Scientist: The target is an OB-fold protein from Pseudomonadota: MRILQPYFDGLTQGKLLLPHCRSCGKVHFYPRHACPHCWGEAYDWKPAKGTARVVTHTRVLANPPSAFEHLLPFDIAIVALDEGVSMLTNVVDSASLAVGDELKLDFVQRDGKTLPVFKTAR

The starting minibinder is: AAEDDFFEVFKKFLKKFAKKFKSPKNKNLMRQMLKLLLKLLKRKRETPEEAMDKFEHFMLTYFQLEEDDA

Structure prediction before any mutation:
Amino acid sequence: MRILQPYFDGLTQGKLLLPHCRSCGKVHFYPRHACPHCWGEAYDWKPAKGTARVVTHTRVLANPPSAFEHLLPFDIAIVALDEGVSMLTNVVDSASLAVGDELKLDFVQRDGKTLPVFKTAR
Amino acid sequence: AAEDDFFEVFKKFLKKFAKKFKSPKNKNLMRQMLKLLLKLLKRKRETPEEAMDKFEHFMLTYFQLEEDDA
Repeated sequence: MRILQPYFDGLTQGKLLLPHCRSCGKVHFYPRHACPHCWGEAYDWKPAKGTARVVTHTRVLANPPSAFEHLLPFDIAIVALDEGVSMLTNVVDSASLAVGDELKLDFVQRDGKTLPVFKTAR
Repeated sequence: AAEDDFFEVFKKFLKKFAKKFKSPKNKNLMRQMLKLLLKLLKRKRETPEEAMDKFEHFMLTYFQLEEDDA
């Protein structure tokens, strides 16, 4: 959790902070104690530009956890960000998704917390 | 092969956290997440470790796990 602290702090400020390794300059998403590319331990946390593309997706139609009950039907997707990393995320405001669709990062308030979502850009 | 390794790691994760999660009596969201991650593993687009990281990130972000959040 401590390695995720900048990520969560960024969310409260409406930012999706990504760890840029100071040693090799590469970005990885799920923060690790050491950079998975070069094993450096120092990062610069920079906000994502917010552009991503759908890698794969599915729509949840029923039986969600209570936190998602009012959101049915909702989409989840693996998206690839322009920074070269990917993540599993909630997609909102989608009429339909296709692999390769461009998405934009946005933030929503749920249960008193600011959460990252992606929405269609078209 | 990589998807088999992921499935074994995923099963261990579920056993470890099943009693810690107050969610999910309903496994449907987890099943849908697993489906997407397995697609990437089948295509050799990521390692089992990377797939588990995406799963943990989603859970920490949207379900705000209280124990062992690290």

Both the structures and the effects on binding are computed, and neither has been tested experimentally.

The first candidate carries E49Q, K54D, F58Y and Q64G. In the binder, E49 pairs with target R32, K54 touches target I78, S86 and M87, F58 meets target I76, L88 and T89, and Q64 touches target K113. Is this bad news for predicted binding?

Colleague: Yes, it's bad news. Y58 gains a hydrogen bond to target N90, but the other three nearly lose contact, which probably outweighs that gain.

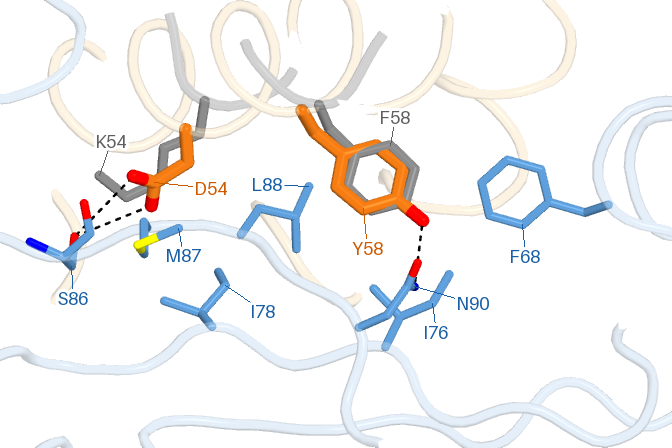
F58Y and K54D near target S86, L88 and N90, with old side chains gray, new ones orange and target residues blue. Only one of the repeated predictions is pictured each time, with dashes for its possible hydrogen bonds; some don't hold up in repeat predictions, and the text doesn't count them.

Scientist: Take L40M, D53W and Q64W. Binder L40 touches target I78, D53 touches target Y30 and pairs with its R32, and Q64 meets target K113. How is the computed favorability of binding affected?

Colleague: It is essentially unaffected. M40 adds target V55, W64 keeps target K113, and W53 lies against target F29 and Y30. The extra packing may offset the lost salt bridge.

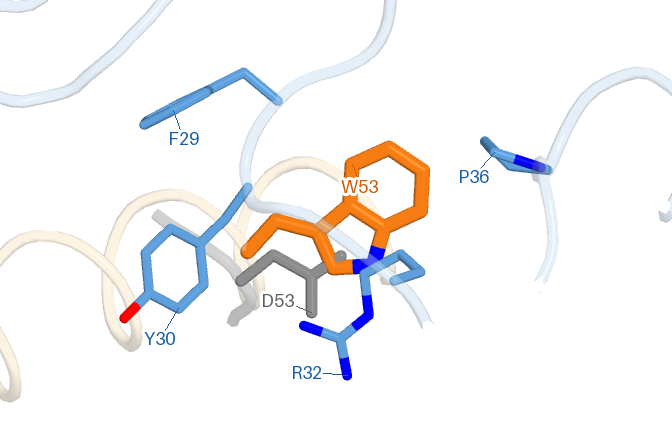
D53W beside target F29, Y30 and R32.

Scientist: And K35N, L40I and E56Q? Binder K35 grazes target T58, L40 rests on target I78, and E56 on target Y30. Does predicted binding improve on the working design, still the starting sequence?

Colleague: No, it is on a par. N35 makes no lasting contact, I40 keeps target I78, and Q56 hydrogen-bonds to target Y30, which binder H57 leaves. Position 40 seems to tolerate similar hydrophobic side chains.

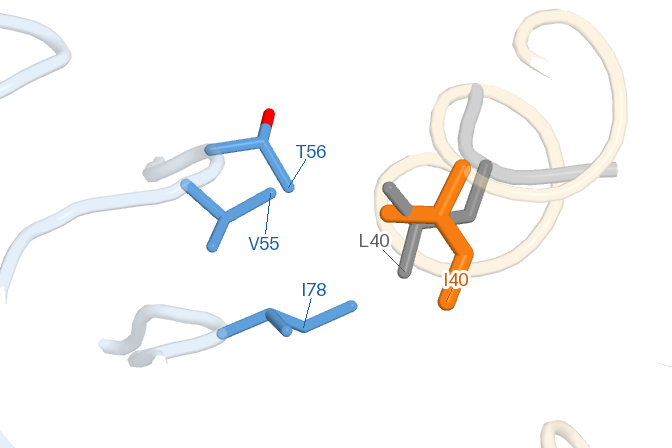
L40I near target V55, T56 and I78.

Scientist: Consider K16R, E49Q, K54F and F58Y. Binder K16 is off the interface, E49 pairs with target R32, K54 hydrogen-bonds to target S86, and F58 touches target L88. Should the binder engage more strongly?

Colleague: No, about as strongly in the model. R16 stays clear, the salt bridge goes, F54 rests on target S86, and Y58 again bonds to target N90. The first candidate shares E49Q and F58Y, so its decline may come from K54D or Q64G.

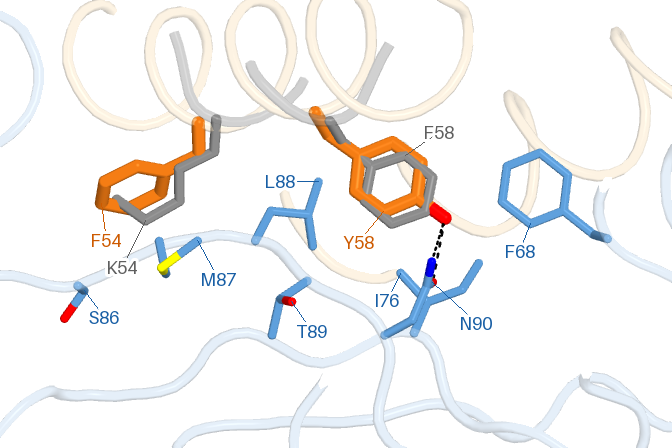
F58Y and K54F near target S86, L88 and N90.

Scientist: Next come N28S, D53E, F58L and L60I. Binder N28 bonds to the backbone of target A62, D53 pairs with target R32, F58 touches target I76, L88 and T89, and L60 meets target Y30. Do they hurt predicted binding?

Colleague: Yes, badly. The model finds no reliable placement for the binder, so no contacts explain the drop. Losing the ring at 58 is only one possible cause.

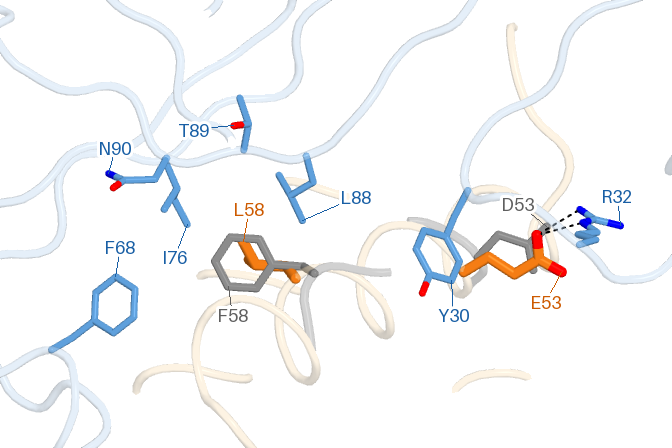
F58L and D53E with target Y30, R32 and L88.

Scientist: What about L29I, M33F, E56W and H57F? Binder L29 and M33 share target I76, E56 touches target Y30, and H57 hydrogen-bonds to target Y7. Are they likely to hurt the interaction?

Colleague: Yes, the prediction is weaker. I29 and F33 both leave target I76, and W56 finds no steady partner. F57 still touches target Y7 but cannot hydrogen-bond to it. Poorer shape fit and that lost bond may both contribute.

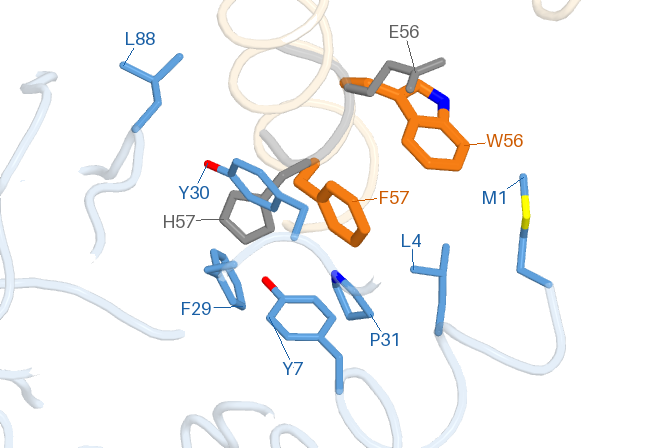
H57F and E56W near target L4, Y7 and Y30.

Scientist: Now Q32N, R43Q and Q64E. Binder Q32 bonds to target T58 and touches its V60, R43 has no steady partner, and Q64 meets target K113. Is that bad news in the model?

Colleague: No, neither good nor bad. The shorter N32 keeps its packing without the bond, Q43 stays clear, and E64 only brushes target K113. The lost contacts appear dispensable here.

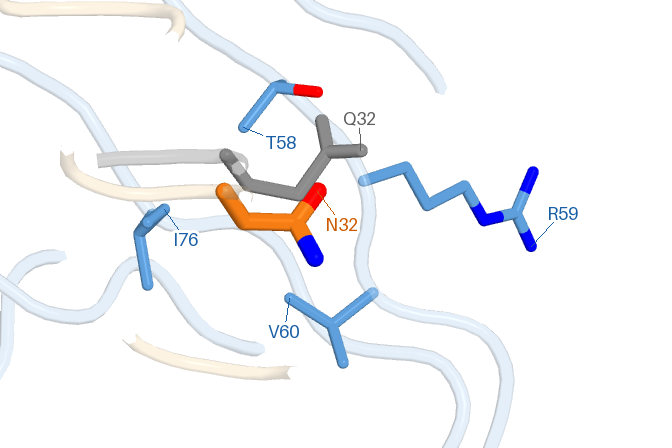
Q32N beside target T58 and V60.

Scientist: Take E56K, F58Y, L60V and A70V. Binder E56 and L60 touch target Y30, F58 meets target I76, L88 and T89, and A70 is free. What happens to the predicted favorability of binding?

Colleague: It goes up, and this becomes the working design. Y58 bonds to target N90 and reaches its F68. K56, V60 and V70 all touch target Y30, and V60 adds target F8. Fuller coverage of these aromatic rings may help. Earlier Y58 candidates bring no gain, so that swap cannot take sole credit.

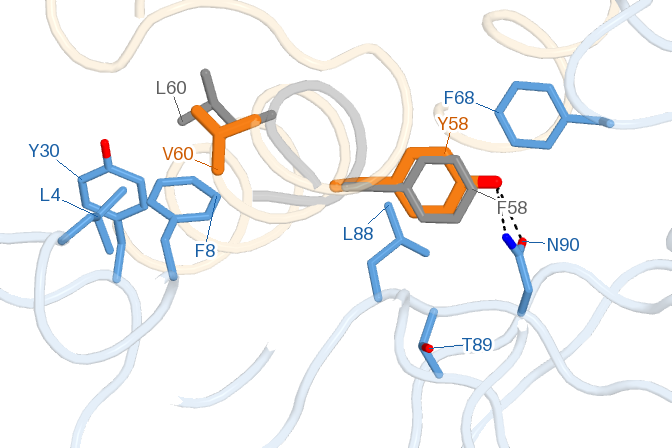
F58Y and L60V with target F8, Y30, F68 and N90.

Scientist: From there, consider L37Y, L40E, D53Q and E67Q. Binder L37 grazes target I78, L40 touches target V55 and I78, D53 pairs with target R32, and E67 lies along target R2, I3 and L4. Does computed binding improve?

Colleague: No, it declines sharply. Y37 gains packing on target I78 and L88, but E40 trades its hydrophobic partners for target T56. Q53 loses its salt bridge, Q67 leaves target R2, and binder D68 stops pairing with that arginine. Charge beside a nonpolar patch and lost ion pairs are plausible causes.

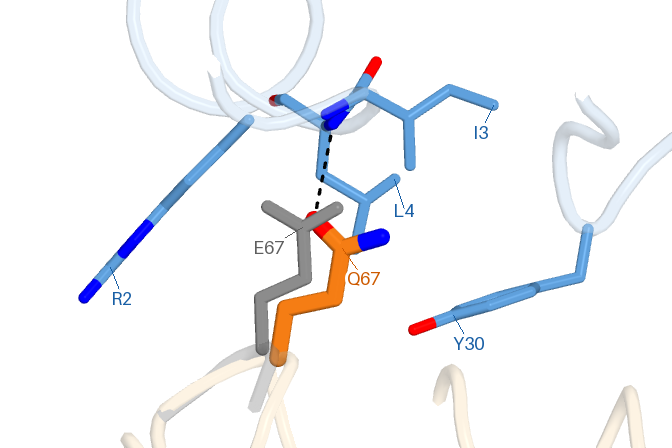
E67Q near target R2, I3 and L4.

Scientist: Then M33Q, L36Q, E49W and Q64D. Binder M33 touches target I76 and L88, L36 spans target T56 to T58 and I76 to I78, E49 now only grazes target R32, and Q64 meets target K113. Is stronger engagement expected?

Colleague: No, much weaker engagement is predicted. The binder shifts, Q33 makes only glancing contact, and Q36 keeps just target T58. W49 remains marginal, while D64 pairs with target K113. Polar amides probably make poor replacements on this hydrophobic surface.

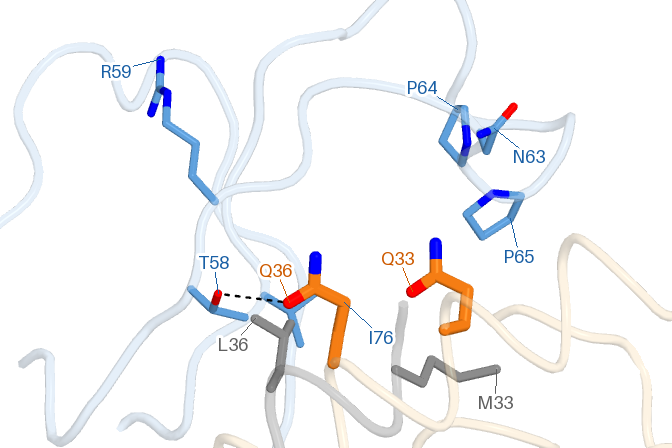
L36Q and M33Q near target T58, P65 and I76, with the old binder overlaid on the new pose.

Scientist: How about L29V, Q32F, L36E and E67D? Binder L29 touches target P65, F68 and I76, Q32 bonds to target T58, L36 covers the neighboring strands, and E67 bonds to the backbone of target I3. Does modeled binding suffer?

Colleague: Yes, greatly. The binder moves, F32 takes over the former L36 site, and E36 bonds to target T56. V29 keeps only target I76, while D67 retains its contacts. Replacing leucine with a charge, which prefers water, may drive the rearrangement.

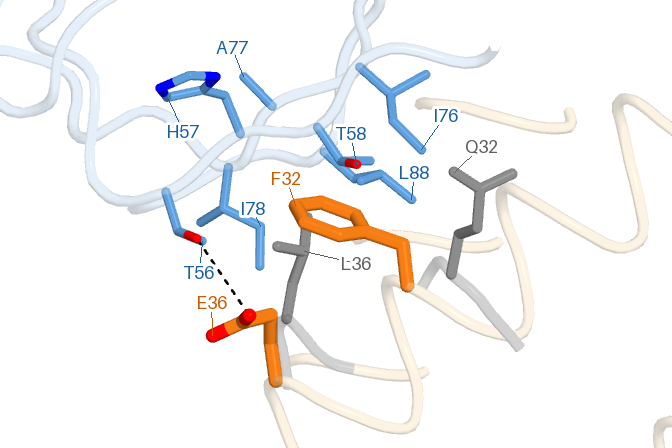
Q32F and L36E by target T56, T58, I76 and I78.

Scientist: Next are K25R, L29Q and T61V. Binder K25 lies along target N63, P64 and P65, L29 touches target P65, F68 and I76, and T61 bonds to target Y7. Are these likely to hurt?

Colleague: Yes, they are predicted to. R25 gains a salt bridge to target E69 and a bond to the target's P64 backbone. But Q29 keeps only target P65, and V61, though touching target F8, has no hydroxyl for target Y7. Those losses probably dominate.

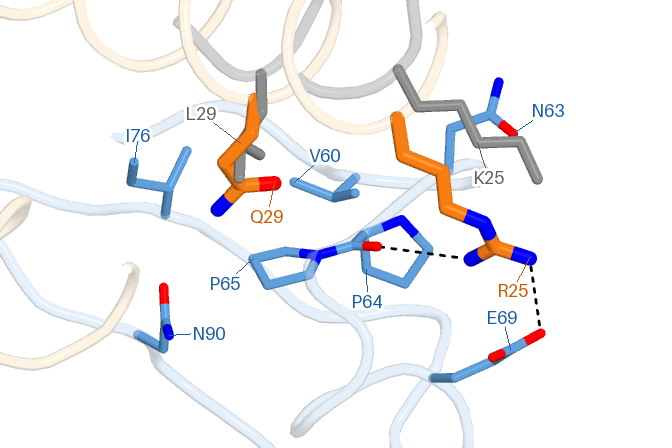
L29Q and K25R near target P64, P65, E69 and I76.

Scientist: Consider K19R, M33A, T61V and D69Y. Binder K19 and D69 lack steady partners, M33 touches target I76 and L88, and T61 bonds to target Y7. Is this bad news for predicted binding?

Colleague: Yes, it is. R19 and Y69 stay clear, the binder shifts, and little A33 scarcely reaches the target. V61 touches target L4, Y7 and Y30 without the bond. A gap at 33 or the missing hydroxyl could be responsible.

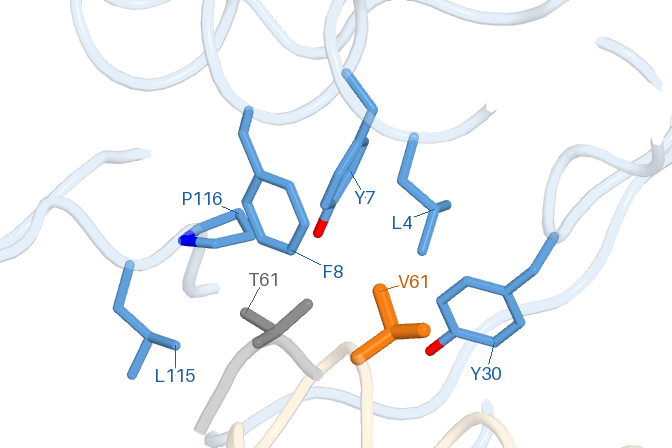
T61V near target L4, Y7 and Y30.

Scientist: Now L29V, E67K and V70T. Binder L29 touches target P65, F68 and I76, E67 lies along target R2 to L4, and V70 meets target Y30. How does the computed favorability change?

Colleague: It goes down. V29 touches only target P64 and P65, K67 and T70 lose contact, and binder D68 loses its salt bridge. Valine may be too short, and target R2 may repel the lysine.

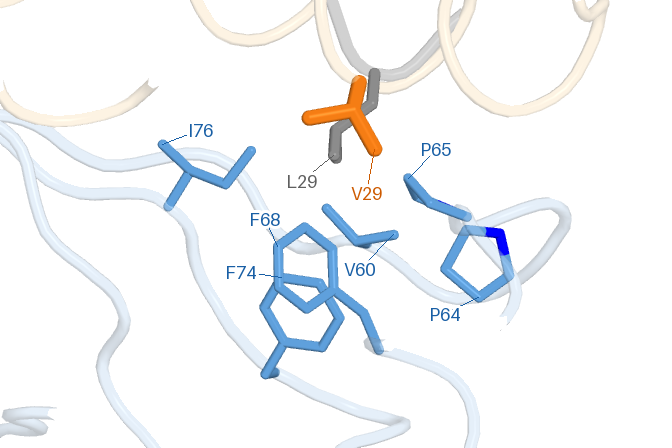
L29V near target P64, P65, F68 and I76.

Scientist: Take K25R, Q32R and K54M. Binder K25 touches target N63 to P65, Q32 bonds to target T58, and K54 touches target I78, S86 and M87. Is predicted binding better than the working design's?

Colleague: Yes, it improves, and these swaps are kept. R25 bonds to target N63 and the P64 backbone and pairs with target E69. Binder R32 keeps target T58, touches its V60 and bonds to its R59 backbone. M54 touches only target S86. Arginine's reach and multiple hydrogen-bond donors probably help, though no swap is isolated.

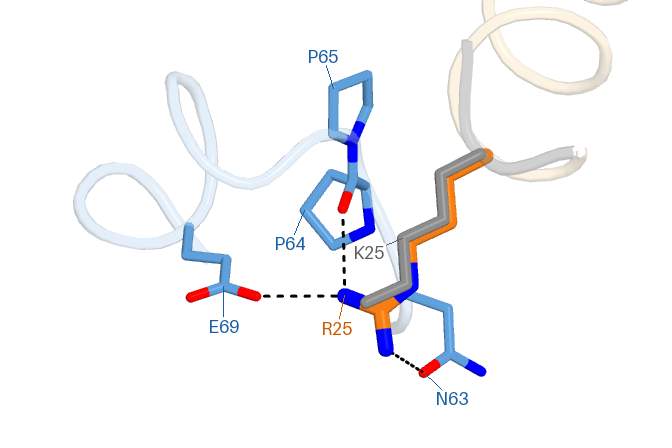
K25R with target N63, P64, P65 and E69.

Scientist: And R25F, L36F, E50D and K56H? Binder R25 grips the target loop from N63 to E69, L36 covers target T56 to T58 and I76, E50 is free, and K56 touches target Y30. Should the binder engage more strongly?

Colleague: No, far less strongly in the model. F25 gives up the polar network for target F74, and neither D50 nor H56 makes steady contact. F36 spreads onto target A77, I78 and L88, but that apparently cannot compensate.

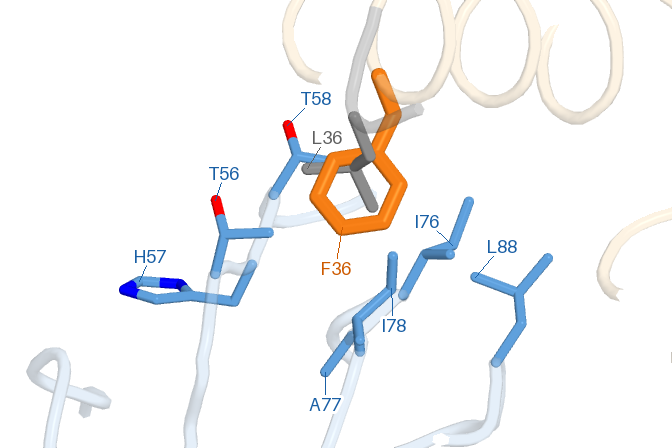
L36F near target T58, I76, I78 and L88.

Scientist: Which design comes out best overall?

Colleague: The one carrying K25R, Q32R, K54M, E56K, F58Y, L60V and A70V, predicted to bind far better than the start: AAEDDFFEVFKKFLKKFAKKFKSPRNKNLMRRMLKLLLKLLKRKRETPEEAMDMFKHYMVTYFQLEEDDV

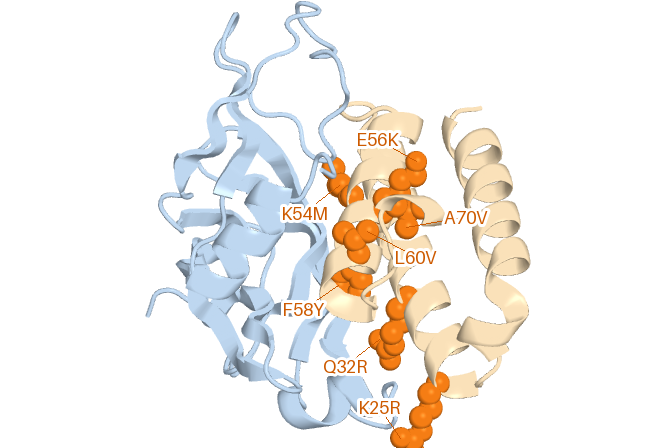
The final complex, with the target pale blue, the binder pale orange and side chains differing from the start as orange spheres.

Scientist: What does this target want from a binder?

Colleague: The predictions favor a hydrophobic face on the binder's second helix, with L29, M33 and L36 around target I76 and a nonpolar residue at 40. Beside it, they favor arginines at 25 and 32, reaching the target's loop and strand backbone.

On the binder's third helix, they favor H57 and T61 bonding to target Y7, Y58 reaching target N90, and Y62, never varied, bonding to target T89. Binder V60 and V70 cover target Y30, while acidic E67 and D68 suit target R2.

They disfavor polar or smaller residues on the hydrophobic face, positive charge at binder position 67, and losing the bonds to target Y7. Since swaps always come in groups, each preference remains an inference.